User: The target is a bacterial ferredoxin: MNHQATHTASRSLQACIQMCQDCHTTCLQTLSYCLTQGGEHTEKGHLTTLQDCADICQTSADFMLRESHLHQHTCQACAEICLHCAEHCSKMNDETMQRCADVCRQCAESCREMASMHH

The starting binder is a nanobody: QVQLQESGGGSVQAGGSLTLSCAASGYTSNVLFMGWFRQAPGKENEGVAAINVRNGSPTYADSVKGRFTISRDNAKDTVYLRMNSLKPEDTAIYYCASFEYSRGKSEYDIYWGQGTQVTVSS

Co-folded model of the target and the binder:
């Protein structure tokens, strides 16, 4: 595609950037929430999963913002890690964790679509 | 590895105040959060307050907001929990915890103090 800034492609890229930024924010806010809950919310695998998701979402957004030619690889990693995070969060029976799971699923779908776009 | 030493527990009447402290020593460079957790008999461990050690931002459980204040003395690696307007339901063993994250491990590690008893009587 010679026109990477086409209206449709630019919208898809912008939407994915925003979704990653929202997911990054949500995962860090959820981590802080977990620190006030105790029990399973502070299990180290769970906290690590939230941190990993936040980190990859920030990295994926940064690659797309810079228009890195490698952003498809970070988007693929982001999609996989966000799905894992969503599974972790969805096992917990409270509204905050379910909302985090929903955001992570939406981010995973957006990143999967972005990672599959070839040029 | 971090070592945690709690102090300041005791018995008070309802409405009273106590301040807990937690001194961190040893290797503290990977500590991102420090916090207080509590466990009453027959109940699960619950979070009370946590502080981001880089920027000082506190987070509180809803049950203690407005009554408890977490703070940190950066020069001494000590975290404080000032507890005001204490209620009998605040009776528990209070544990200090550190949450460490290192680049080499890419995972959180959690270290606990030995705990200090807080008893609030009617």
């Amino acid at each position: 595609m010679n026109h990477q800034a086409t209206h449709t492609a630019s919208r898809s890229l912008q939407a994915c950037i925003q979704m990653c930024q929202d997911c990054h924010t949500t995962c860090l806010q959820t981590l802080s929430y977990c620190l006030t809950q105790g029990g399973e919310h502070t299990e180290k695998g769970h906290l690590t999963t939230l941190q990993d998701c936040a980190d990859i979402c920030q990295t994926s957004a940064d690659f797309m913002l810079r228009e890195s030619h490698l952003h498809q690889h970070t988007c693929q990693a982001c999609a996989e890690i966000c799905l894992h995070c969503a599974e972790h969060c969805s096992k917990m029976n409270d509204e905050t964790m379910q909302r985090c799971a929903d955001v992570c699923r939406q981010c995973a779908e957006s990143c999967r679509e972005m990672a599959s776009m070839h040029h | 590895q971090v070592q945690l030493q709690e102090s300041g527990g005791g018995s008070v009447q309802a409405g009273g105040s106590l301040t807990l402290s937690c001194a961190a020593s040893g290797y503290t460079s990977n500590v991102l959060f420090m916090g207080w957790f509590r466990q009453a008999p027959g109940k699960e461990n619950e979070g009370v307050a946590a502080i981001n050690v880089r920027n000082g931002s506190p987070t509180y459980a809803d049950s203690v907001k407005g009554r408890f204040t977490i703070s940190r003395d950066n020069a001494k690696d000590t975290v404080y929990l000032r507890m005001n307007s204490l209620k009998p339901e605040d009776t528990a063993i209070y544990y200090c915890a550190s949450f460490e994250y290192s680049r080499g491990k890419s995972e959180y590690d959690i270290y606990w103090g030995q705990g200090t008893q807080v008893t609030v009587s009617s």

Where do they meet?

Reply: On a mostly helical patch of the target. Binder F33, F37, A50 and F99 surround target L35, while CDR3 reaches target K44, L47, T48 and Q51. Numbering runs sequentially along each chain, not by an antibody scheme. All structures and binding outcomes here are computed, with no experiment behind them.

User: Binder F33 rests on target L31 and L35. Y108 packs against target L31, L47 and Q51 and hydrogen-bonds to T48 and Q51, while D109 forms a salt bridge with target K44. How do F to I at position 33, Y to W at 108 and D to N at 109 change affinity?

Reply: They are predicted to lower it. No reliable pose emerges, so the new contacts are unknown. Reshaping two packing residues and removing a charge could each contribute.

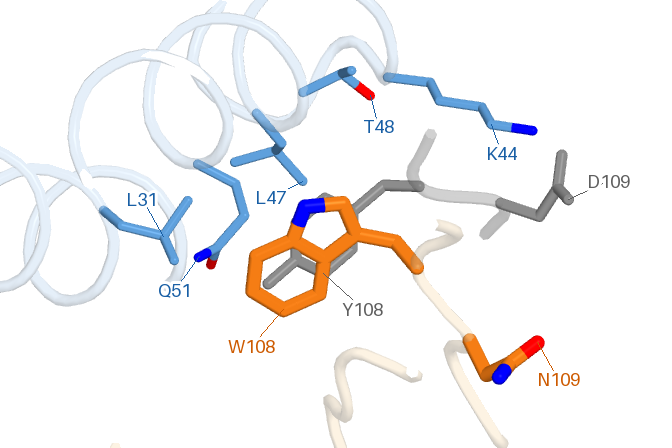
Y to W at 108 and D to N at 109, old side chains gray and new orange, with target K44, L47 and Q51 in blue. Each close-up shows one of several predicted models, with close polar atoms joined by dashes; the text goes by what most predictions agree on, which may be fewer bonds.

User: Binder M34, in CDR1, has no stable target contact. Does M to I at position 34 improve affinity?

Reply: No, predicted affinity drops. The binder's placement becomes uncertain, which the contacts don't explain.

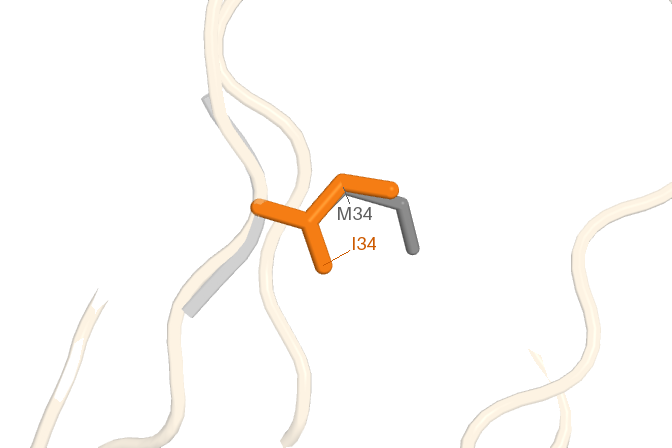
M to I at 34, overlaid on the earlier pose, with no target residue nearby.

User: Binder F33 covers target L31 and L35, and Y101 lies against target Q51. Do F to Q at position 33 and Y to H at 101 make a better binder?

Reply: No, a worse one in the prediction, with no dependable pose. Polar glutamine may suit the leucines poorly, though its effect isn't isolated.

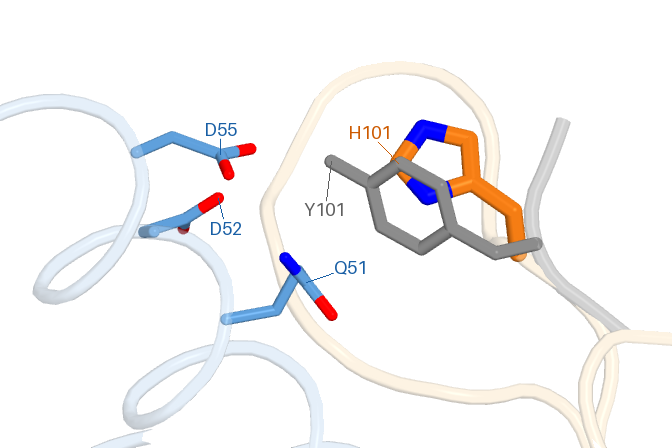
Y to H at 101, overlaid on the earlier pose, with target Q51, D52 and D55.

User: Binder S106 grazes target T48 and D52, and Y108 hydrogen-bonds to target Q51. What do S to P at position 106 and Y to F at 108 do to affinity?

Reply: Modelled affinity falls, and the pose is unresolved. Proline may constrain CDR3 awkwardly, and phenylalanine lacks tyrosine's hydrogen-bonding hydroxyl.

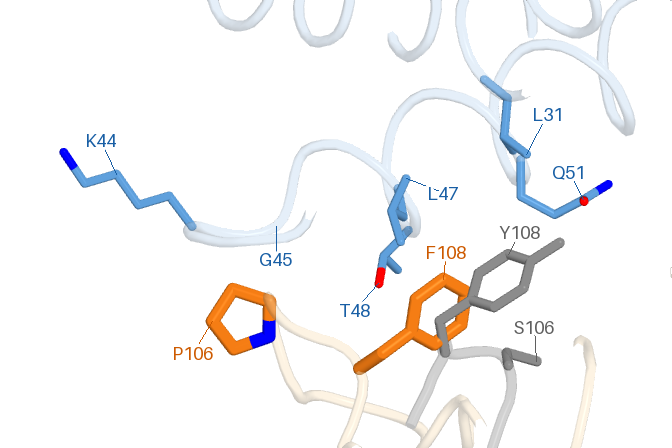
Y to F at 108 and S to P at 106, with target L47, T48 and Q51.

User: Binder Y101 and Y108 share target Q51, and D109 pairs with target K44. Does affinity improve with Y to S at position 101, Y to W at 108 and D to R at 109?

Reply: No, it is expected to drop. The variant has no clear placement. Plausibly serine gives up packing while arginine repels target K44.

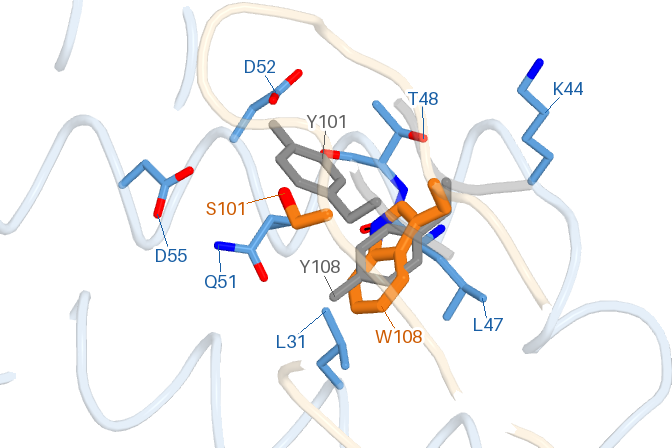
Y to W at 108 and Y to S at 101, with target K44, L47 and Q51.

User: Take those same tyrosines on target Q51. Do Y to L at position 101 and Y to R at 108 make a better binder?

Reply: No, it is predicted to be worse, without a trustworthy pose. A charged arginine may be a poor replacement for a ring against target L31 and L47.

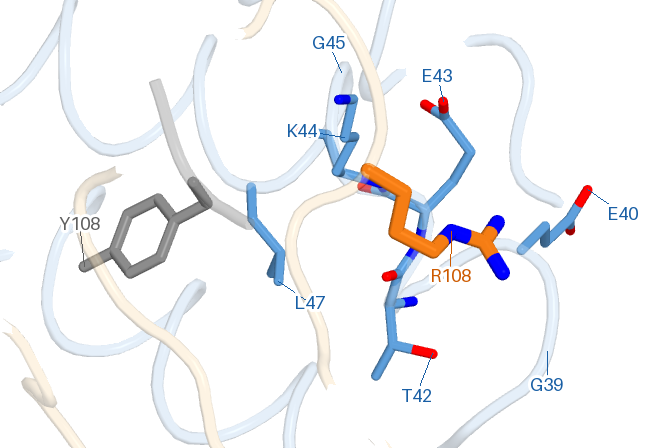
Y to R at 108, overlaid on the earlier pose, with target T42, K44 and L47.

User: Binder A50, in CDR2, touches target L35. How does A to G at position 50 change affinity?

Reply: It lowers computed affinity and leaves the pose uncertain. Glycine removes a methyl group and loosens the backbone, and either could unsettle the packing around that leucine.

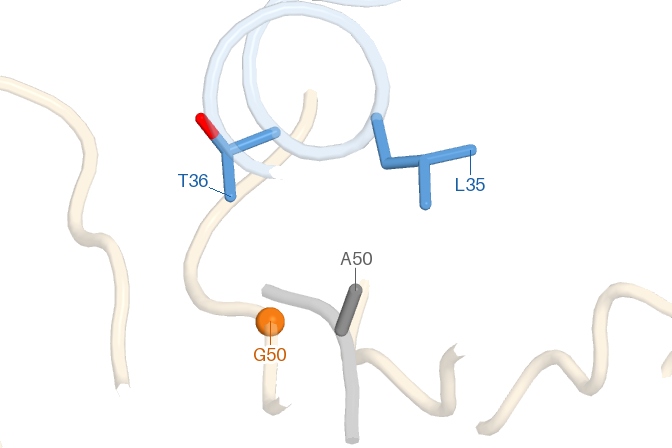
A to G at 50, with target L35 and T36.

User: Binder N52, also in CDR2, makes no lasting contact. Does N to D at position 52 improve affinity?

Reply: Yes, predicted affinity improves, and this variant becomes the template for further substitutions. D52 makes no lasting contact either, so the contacts offer no reason.

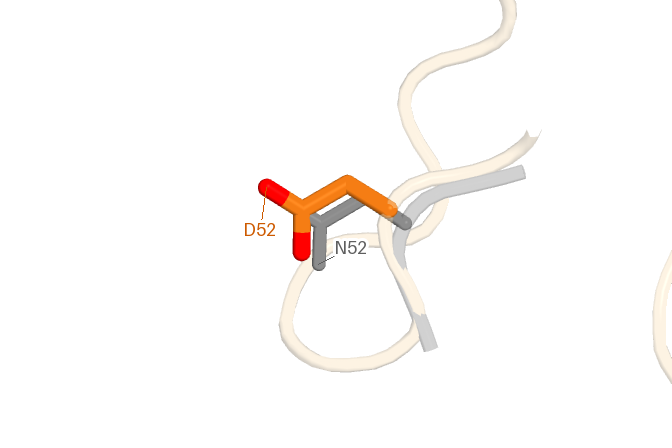
N to D at 52, with no target residue in range.

User: Binder L32 brushes target Q51, while M34 has no stable contact. Do L to D at position 32 and M to I at 34 make a better binder?

Reply: Yes, in the prediction they do, and both join the template. Neither holds a target contact, and binder D109 loses its salt bridge to target K44, so the gain is unexplained. I34 alone fares worse in the starting design, suggesting that its effect depends on context or is outweighed here.

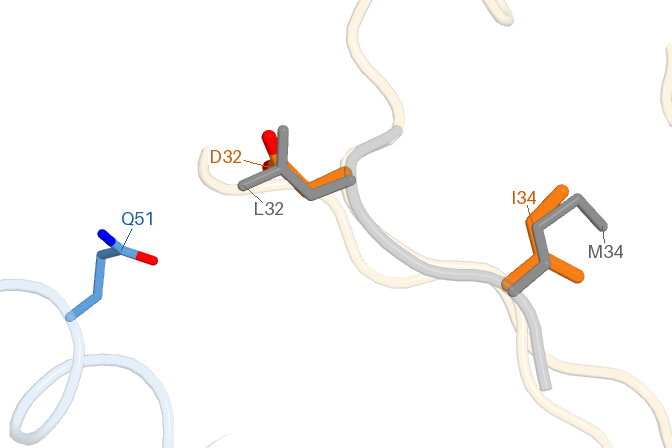
L to D at 32 and M to I at 34, with target Q51.

User: Binder F99 sits against target L35, T42 and L47. Y101 touches target Q51 and now hydrogen-bonds to target D52, and I110 leans on target K44. How do F to V at position 99, Y to T at 101 and I to R at 110 change affinity?

Reply: Predicted affinity falls sharply, and no convincing pose remains. Losing two rings probably leaves gaps, and arginine may repel the target's lysine.

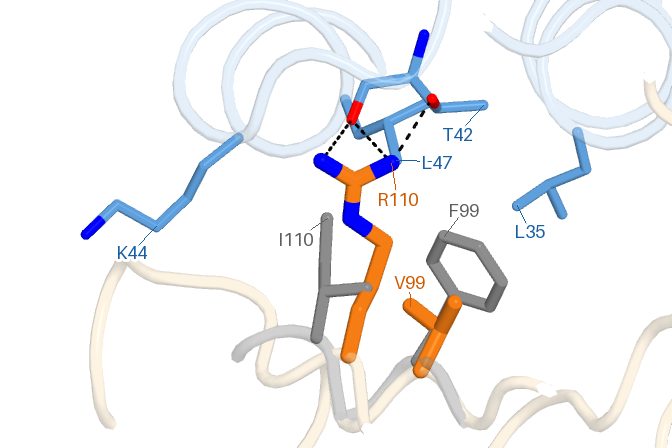
I to R at 110 and F to V at 99, with target L35, T42, K44 and L47.

User: Binder F33 and Y108 cover the target's leucines, and T59 meets target S32 and T36. Does affinity improve with F to H at position 33, T to K at 59 and Y to R at 108?

Reply: No, modelled affinity drops steeply, with no settled placement. More polar side chains over the leucines are a likely cause, although K59 may contribute.

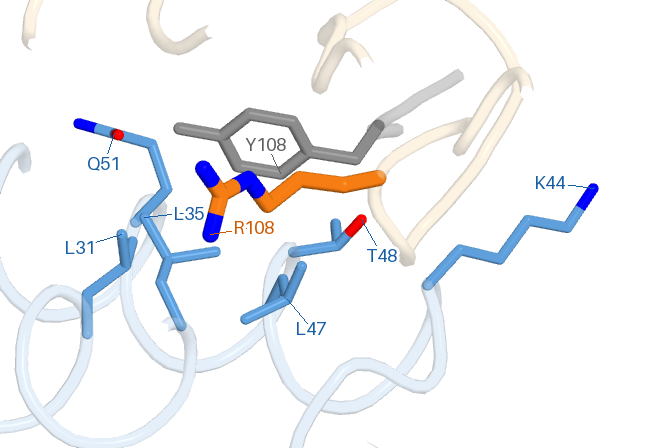
Y to R at 108, overlaid on the earlier pose, with target L31, L35 and L47.

User: Binder K105, in CDR3, has no regular target partner. Does K to R at position 105 make a better binder?

Reply: No, predicted binding is about the same, so the template keeps lysine. Arginine finds no partner either and preserves the charge, which probably explains the tie.

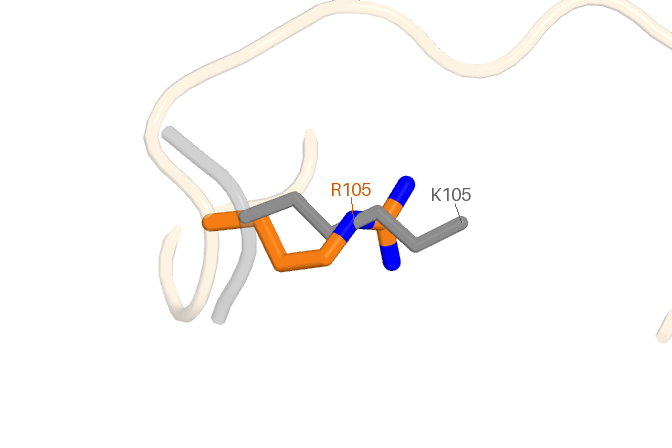
K to R at 105, with no target residue nearby.

User: Binder Y101 hydrogen-bonds to target D52, E107 pairs with target K44, and Y108 hydrogen-bonds to target Q51. How do Y to M at position 101, E to Q at 107 and Y to F at 108 change affinity?

Reply: They are expected to lower it. M101 and Q107 rest on target T48, while F108 keeps the ring's packing and the backbone hydrogen bond to T48. The salt bridge and both other hydrogen bonds vanish, suggesting that packing alone cannot replace them.

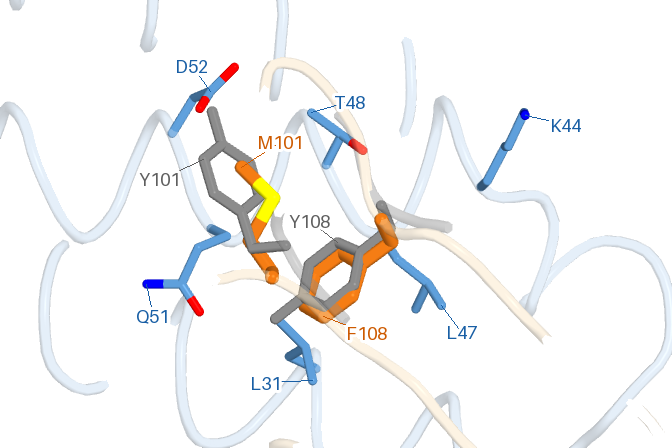
Y to F at 108 and Y to M at 101, with target T48, Q51 and D52.

User: Binder S29 and V31 in CDR1 and R54 in CDR2 lack steady contacts. Does affinity improve with S to D at position 29, V to I at 31 and R to K at 54?

Reply: Yes, computed affinity improves, and all three enter the template. None gains a steady contact, so neither the cause nor the responsible substitution is clear.

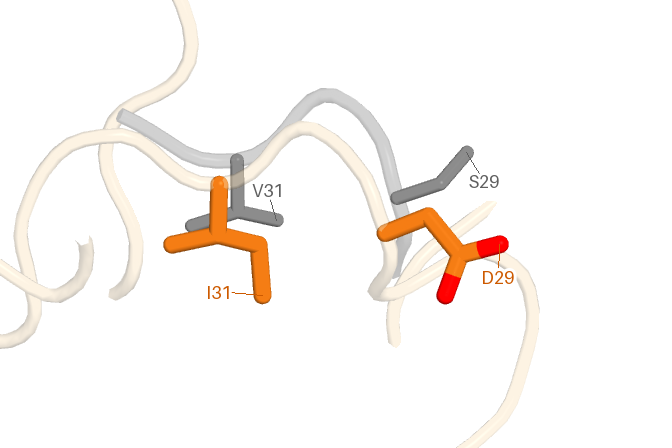
S to D at 29 and V to I at 31, with no target residue in range.

User: Binder Y101 still engages target Q51 and D52, and Y108 spans target L31, L47, T48 and Q51. Do Y to L at position 101 and Y to G at 108 make a better binder?

Reply: No, a far worse one by prediction. L101 touches target L47 and Q51 but loses the bond to D52, and G108 holds no contact. Binder E107 also loses its salt bridge, although T59 picks up target S32. Removing the ring at 108 probably costs CDR3 an anchor.

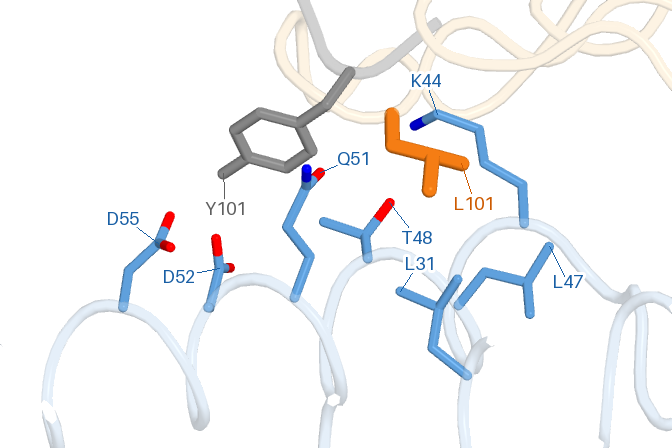
Y to L at 101, with target L47, Q51 and D52.

User: Binder F99 contacts target L35, T42 and L47, and R103 forms a salt bridge with target D55. How do F to Q at position 99 and R to I at 103 change affinity?

Reply: They greatly reduce predicted affinity, leaving no reliable pose. Both look mismatched, with a polar group facing leucines and a hydrocarbon facing a charge.

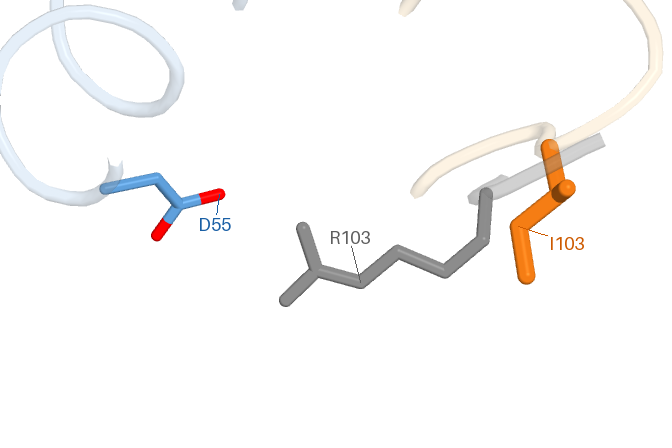
R to I at 103, overlaid on the earlier pose, with target D55.

User: Binder A50 touches target L35, and R103 pairs with target D55. Does affinity improve with A to V at position 50 and R to L at 103?

Reply: No, modelled affinity drops heavily. V50 still touches target L35, but L103 has no partner. Contacts shift elsewhere too: binder F33, F37 and N45 lose target L31, T42 and G39 respectively, while binder G47, T59 and Y101 gain target T36, S32 and T48. The lost salt bridge, valine's extra bulk or both may be responsible.

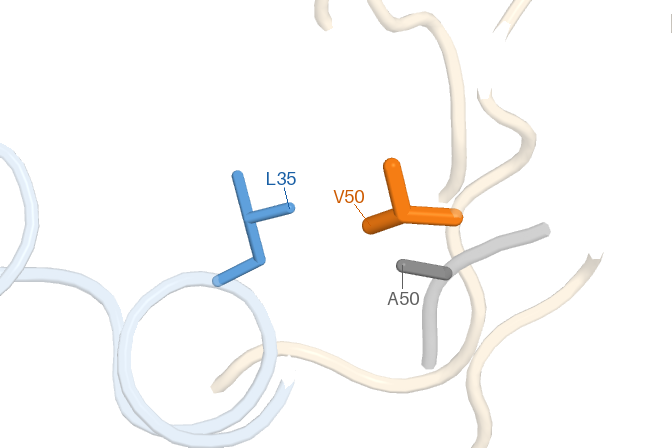
A to V at 50, with target L35.

User: Which design comes out best overall?

Reply: The template carrying D29, I31, D32, I34, D52 and K54: QVQLQESGGGSVQAGGSLTLSCAASGYTDNIDFIGWFRQAPGKENEGVAAIDVKNGSPTYADSVKGRFTISRDNAKDTVYLRMNSLKPEDTAIYYCASFEYSRGKSEYDIYWGQGTQVTVSS

It is predicted to bind far better than the start, with a confidently modelled interface, although none of these substituted residues steadily touches the target.

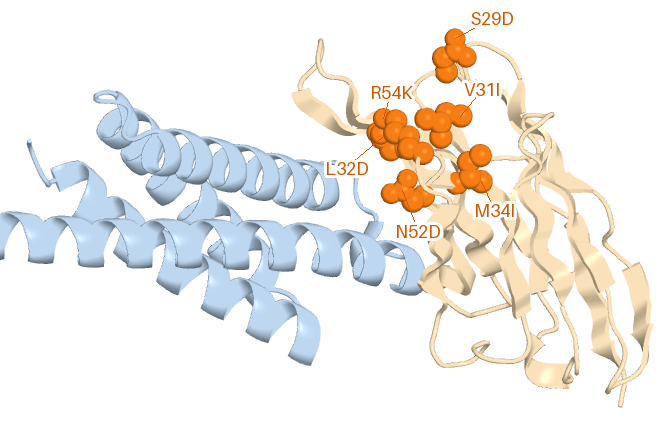
The final complex, target pale blue and binder pale orange, with side chains that differ from the start as orange spheres.

User: What does this target want from a binder?

Reply: The predictions favor aromatic rings at binder F33, F99 and Y108 over the patch formed by target L31, L35 and L47, with a small alanine at 50. Alongside, binder F37, N45, G47 and T59 hold the target's stretch from T36 to T42.

They also favor matched polar partners in CDR3: Y108 and Y101 hydrogen-bond to target Q51 and D52, E107 and R103 pair with target K44 and D55, and I110 lies along K44. The salt bridge from binder D109 appears dispensable.

The predictions argue against polar or charged groups over the leucines, glycine at 50, and stripping CDR3 of its rings or its other charge pairs, although most of that evidence comes from combined substitutions. The predicted gains come from keeping the main contacts and changing CDR1 and CDR2 residues outside them. Each gain includes a new aspartate, a pattern the contacts do not explain.